# Nanobody design review: human FDXACB1

The target was human ferredoxin-fold anticodon-binding domain-containing protein 1 (FDXACB1).

Target sequence: LYPPCYVHDVSFWIDQKKGFDELEFHTVARAVSQDTIISIQFLSRFQHPKTQQVSLCYRLTYQTCDKALTQQQVASMQSQFRKEIQQHLYVIPR

Starting nanobody, numbered sequentially along the chain: QVQLQESGGGLVQPGGSLRLSCAASGFTFSSYAMWWVRQAPEKGLEWVSTINRGGSITHYADSVKGRFTVSRDNAKNTLYLQMNSLKPEDAAQYYCARDIQTYTYTGEKRRLTFSYQYRGQGTQVTVSS

Predicted complex (target, then binder):
Amino acid sequence: LYPPCYVHDVSFWIDQKKGFDELEFHTVARAVSQDTIISIQFLSRFQHPKTQQVSLCYRLTYQTCDKALTQQQVASMQSQFRKEIQQHLYVIPR
Amino acid sequence: QVQLQESGGGLVQPGGSLRLSCAASGFTFSSYAMWWVRQAPEKGLEWVSTINRGGSITHYADSVKGRFTVSRDNAKNTLYLQMNSLKPEDAAQYYCARDIQTYTYTGEKRRLTFSYQYRGQGTQVTVSS
């Protein structure tokens, strides 16, 4: 039997002056989760027609190979990851 | 060719301090996030700390948070780990490792499987009571 796999999306507005550093985004994901976030998938880019603000959406897949994750453990990691990217990458969660 | 050389390990009493260094060559050090990991006898590799390319973002395992400080000097191609308030459970072979820089946006999905293929030979930290 394989451990359960959880999928969560993260969306955020970027700071267009500072730009979005995708390499740092991936580094934070690895640091928060070590090996638990096994993939990240870019889903979409949206530019608001009135404000010209840009948001990005990514899909995160959580899984371990040795212990079953719970929904609560994954939610905690997702919450920490959202906080970390806001703090370090100057994004605003949607 | 990527080379990483750890140093600064040794024998210390509980509560003591050590500063580990990792000298890097063969790649553009400032372009890579770096990791500290450790391995105690009969245990697997344990992640200790991560620092981003510029040194402004750091993360620590809960077991060392508040006691260890990771830093880097990109002008000297050197990564550091300041270890304070050392405990017997911190005894291990410590390695620095280069993160993978291959994760650029090129498609729908990226794998984040960690690989420590670029690590040094390690330096031994022993904490005796």

All structures and binding outcomes here came from a structure prediction model, and none was measured experimentally.

## CDR3 and neighbouring loops at target H26, E24 and R30

The first mutant, E108N/L112I, was predicted to diminish binding, leaving the starting design as the current lead. Binder L112, in CDR3, had rested against target H26, I37, S39 and I40, while E108 had no stable partner. The model could not place the mutant reliably, so its contacts were unknown, and neither mutation could be blamed alone.

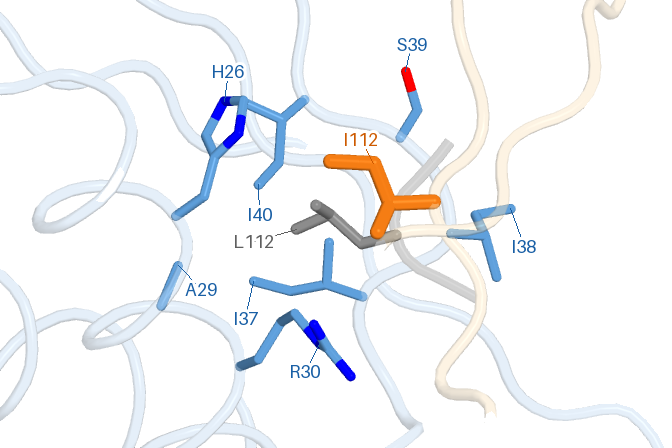
L112I near target H26, I37, S39 and I40, with the old side chain in gray, the new one in orange and target residues in blue. The close-ups each come from a single predicted structure, whose polar contacts are dashed; the description keeps to bonds found in a majority of the models.

With N52Y/L112F, the nanobody was far less likely to bind, by the model. Binder N52, in CDR2, had hydrogen-bonded to target E24. Both mutations put aromatic rings where smaller side chains already met the target, so crowding was a plausible cause, although the mutant's placement was too uncertain to show it.

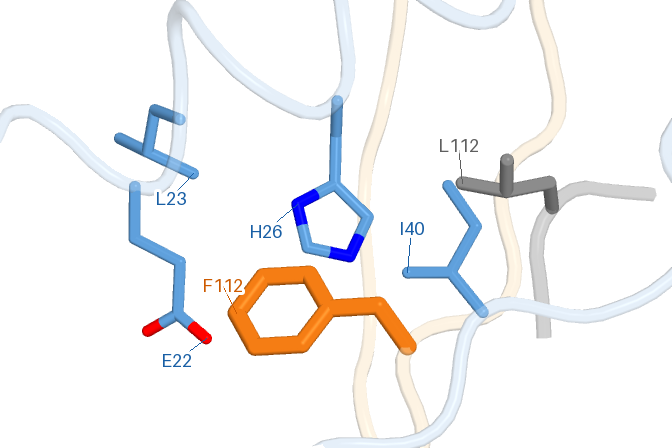
L112F beside target E22, L23, H26 and I40, with the old binder overlaid on the new pose.

W35Y/L112V was predicted to boost binding and became the current lead. Binder Y35, in CDR1, lay against target R30 as the tryptophan had. The shorter V112 kept the contact with target H26 and formed a main-chain hydrogen bond with the backbone of target I40. Binder W47 also gained contacts with target A31 and D35, and binder R111 a hydrogen bond to target S39. Valine favors an extended backbone and may have helped CDR3 settle along the target strand, but its share could not be separated from that of Y35.

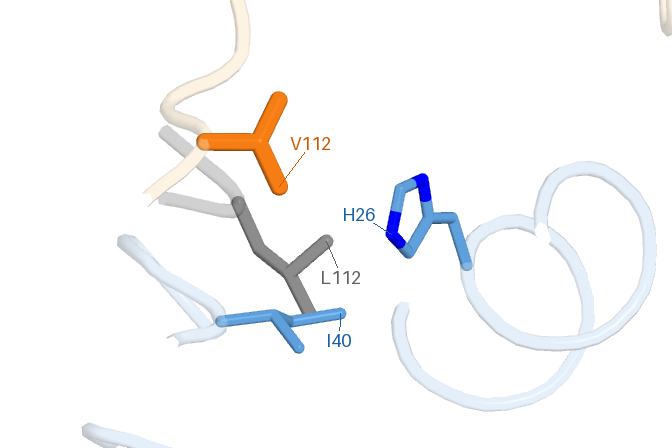
L112V with target H26 and I40, the old binder superposed on the new pose.

## CDR2 against the helices bearing target A31 and E84

H59Q sharply diminished predicted binding and was set aside. The binder histidine had touched target A31 and E84 and hydrogen-bonded to the latter. Glutamine can also donate a hydrogen bond, but has no flat ring to lay against a helix. That may have mattered, though the model gave no dependable arrangement to inspect.

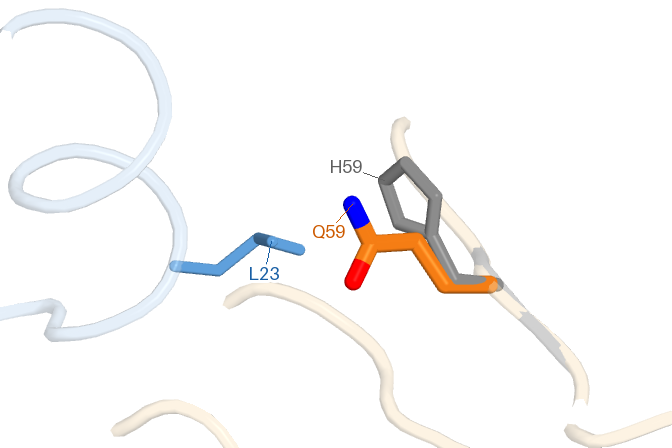
H59Q and target L23, with the old binder overlaid on the new pose.

H59Y made the nanobody far more likely to bind, by the model, and was carried forward. Binder Y59 preserved both the contact with target A31 and the hydrogen bond to target E84. Elsewhere, binder Q101 gained a hydrogen bond to target H26, while binder R53 lost its salt bridge to target E24. These modest changes did not fully explain so large a gain. Tyrosine's larger ring and terminal hydroxyl may have fitted the space between the helices better.

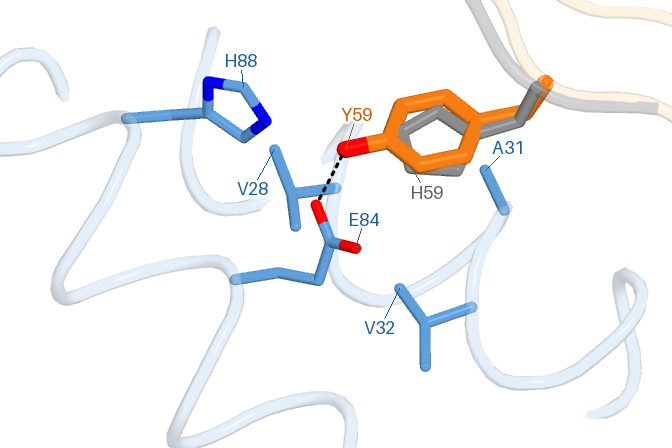
H59Y among target V28, A31, V32, E84 and H88.

For Y59N, the model predicted a large loss of binding, so the tyrosine stayed. Binder N59 still met target A31 but no longer bonded to E84. Binder Y35 lost its hold on target R30, and W47 its contact with target D35. Renewed contacts from binder T50 and R53, including the salt bridge to target E24, did not compensate. Taken together, the variants at position 59 suggested a preference for an aromatic ring with a donor able to reach target E84.

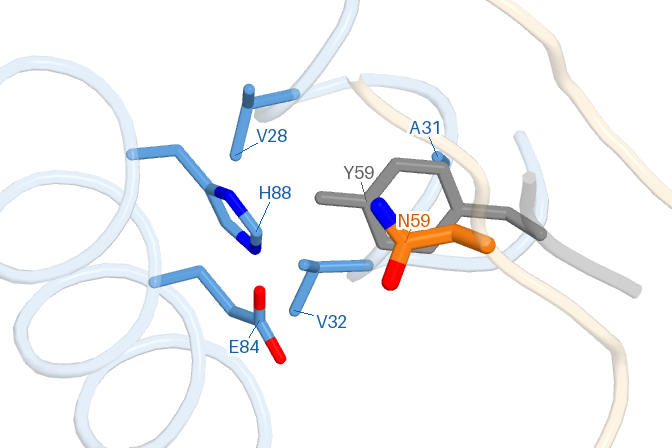
Y59N with target V28, A31, V32, E84 and H88 around it.

## CDR3 along the target strand

E108G boosted predicted binding and joined the current lead. Neither glutamate nor glycine made a lasting contact with the target here. Nearby, however, binder T106 and K109 gained backbone hydrogen bonds to target Q41. Binder Y59 also reached target V28, while binder R110 stopped leaning on target F42. Glycine allows backbone angles that other residues resist, so it may have let the loop turn more comfortably beside the strand. Removing the negative charge could also have contributed.

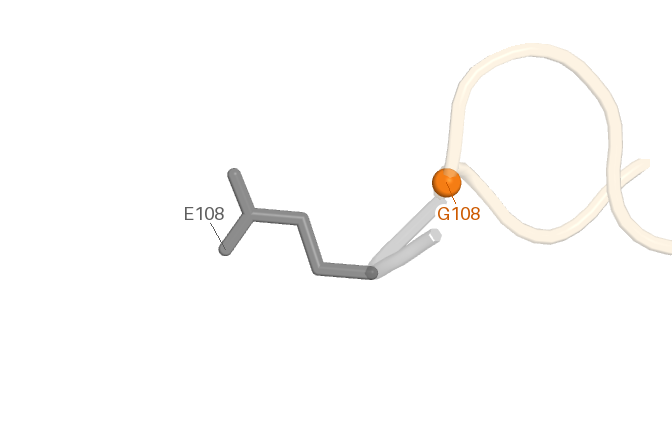
E108G in the binder, with no target residue near enough to be drawn.

The V112M mutant was less likely to bind, by the model, and valine was retained. Binder M112 kept the contact with target H26 and the main-chain bond to I40, but no longer nestled against I40 as valine did in the current lead. Binder Q101 and T106 lost their hydrogen bonds to target H26 and Q41, although binder D62 and Y103 gained bonds to target Q34 and E22. A compact side chain seemed to suit this spot better than a long, flexible one.

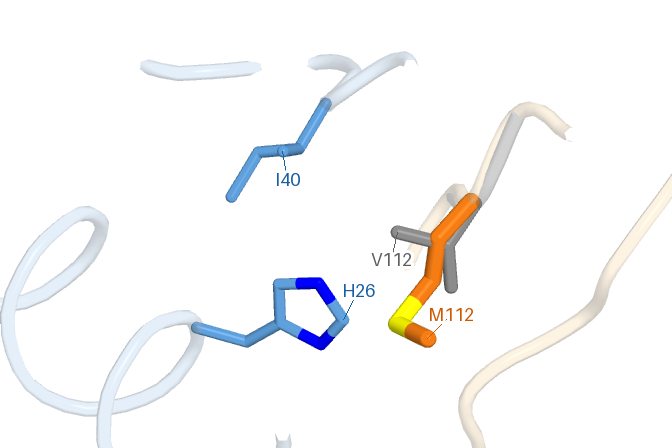
V112M next to target H26 and I40.

## CDR2 and CDR3 around target D21 to D35

T50L/R110Y was predicted to diminish binding and was not kept. Binder T50 had only grazed target T27 and A31, whereas leucine sat against A31. Binder Y110 kept the main-chain bond with target F42 and added packing there, but replaced arginine's salt bridge to target E22 with a hydrogen bond. Binder Y35, Y59 and Y60 lost contacts with target R30, V28 and Q34, respectively. The missing charge pair, the added bulk at position 50, or both could have been responsible.

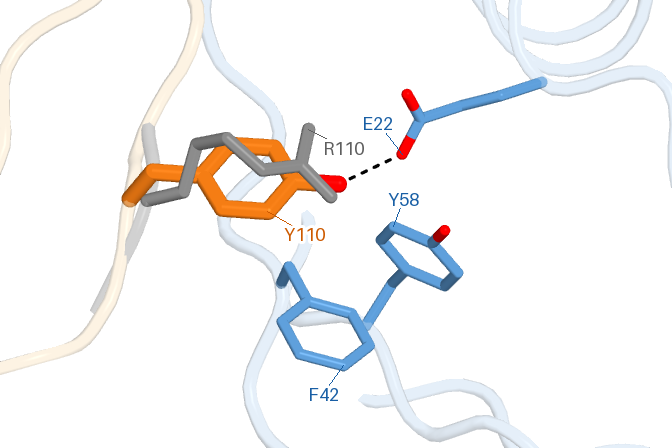
R110Y with target E22, F42 and Y58.

Predicted binding fell steeply with R53D/Y116Q, and the current lead stood. Binder R53 had formed a salt bridge with target D21, and binder Y116 had hydrogen-bonded to target R30 and D35. The mutant docked differently, with D53 paired to target R45 and Q116 lacking a regular partner. Reversing the charge beside an acidic patch probably disfavored the earlier arrangement, but removing the tyrosine may have done so too.

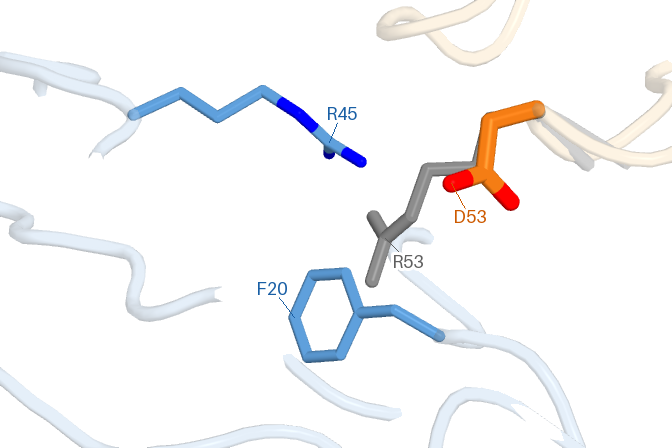
R53D with target F20 and R45, the old binder superposed on the new pose.

R53K/F114W left the nanobody slightly more likely to bind, by the model, and both mutations entered the current lead. Binder K53 preserved the salt bridge to target D21. Binder W114 kept phenylalanine's contacts with target H26, R30 and I40 and extended to I38 and S39. Hydrogen bonds from binder Q101 to target H26 and from binder Y116 to target R30 were lost, perhaps offsetting some benefit of the broader ring. Neither mutation was tested alone.

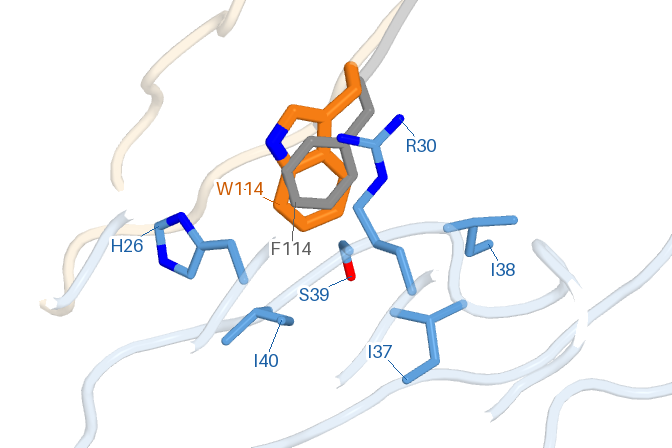
F114W among target H26, R30, I38, S39 and I40.

T50L on its own was predicted to diminish binding greatly, so threonine remained. Leucine turned a glancing approach to target T27 and A31 into firm contact, and binder K53 came up against target E24. However, binder D62 lost its interactions with target Q34, and binder T106 its backbone bond to target Q41. The larger side chain may have wedged the nanobody away from other contacts. This also made leucine a plausible contributor to the earlier T50L/R110Y result.

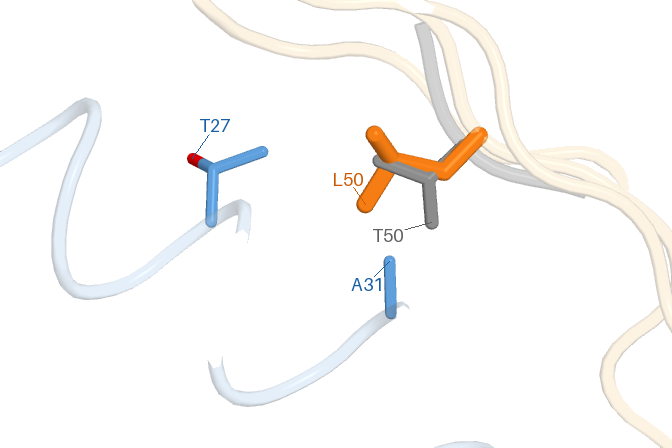
T50L facing target T27 and A31.

## The CDR3 turn at target Q41 and L43

By the model, T106F/K109W was much less likely to bind, and it was dropped. Binder T106 and K109 had both made backbone hydrogen bonds to target Q41. The lysine had also lain along target Q41 and L43 and bonded to the L43 backbone. Bulky rings may have disrupted this turn, but the mutant had no trustworthy placement from which to judge either mutation.

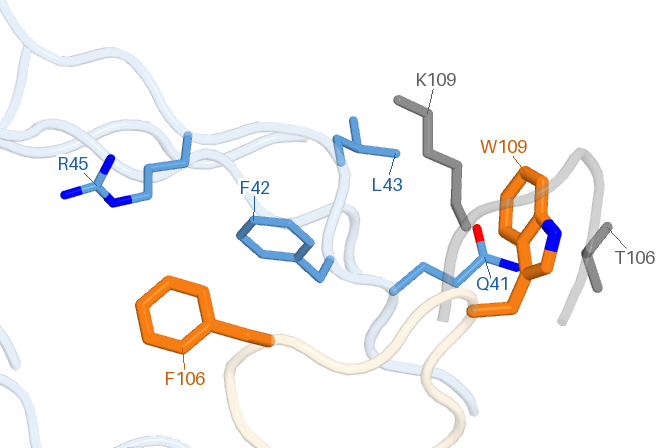
T106F/K109W near target Q41, F42, L43 and R45.

T106H left predicted binding essentially unchanged and was not adopted. Binder H106 made the same backbone hydrogen bond to target Q41, an interaction that need not depend on a particular side chain. Binder R110 gained packing against target F42, while binder W114 lost contact with target I38.

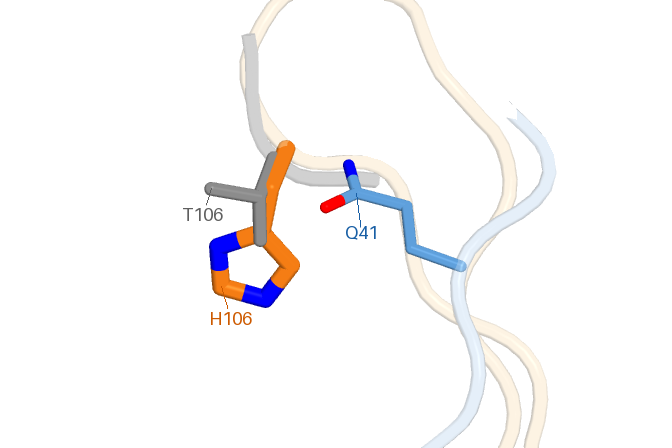
T106H beside target Q41.

## The whole interface

The best design overall carried W35Y/R53K/H59Y/E108G/L112V/W114 in place of the starting residues, the last through F114W. Its interface was modelled with confidence, and it was predicted to be far more likely to bind than the starting nanobody.

Final sequence: QVQLQESGGGLVQPGGSLRLSCAASGFTFSSYAMYWVRQAPEKGLEWVSTINKGGSITYYADSVKGRFTVSRDNAKNTLYLQMNSLKPEDAAQYYCARDIQTYTYTGGKRRVTWSYQYRGQGTQVTVSS

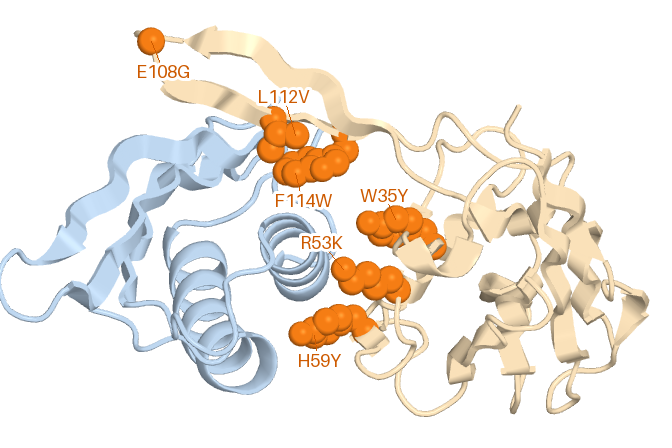
The whole final complex, with the target in pale blue, the binder in pale orange and side chains that differ from the start as orange spheres.

The predictions favored a CDR3 running along the target strand from I38 to L43, with binder R110 and V112 pairing backbone to backbone with target F42 and I40. Compact valine at 112 and flexible glycine at 108 suited this arrangement, alongside a broad aromatic at 114. Against the helices, the clearest preference was for tyrosine at binder position 59, covering target V28, A31 and V32 while hydrogen-bonding to E84.

The favored designs also matched the target's charges, with positive side chains at binder 53 and 110 facing target D21 and E22, and binder D99 facing target R30. In the best design, binder Y35, N52 and Y116 hydrogen-bonded to target R30, E24 and D35, respectively, while framework W47, Y60 and D62 held the target loop around Q34.

The predictions argued against glutamine or asparagine at binder position 59, leucine in place of the small T50, and methionine at 112. Evidence from paired mutations, and therefore less certain, also argued against an acidic residue at 53, large rings at 52, 109 or 112, and giving up R110 or Y116.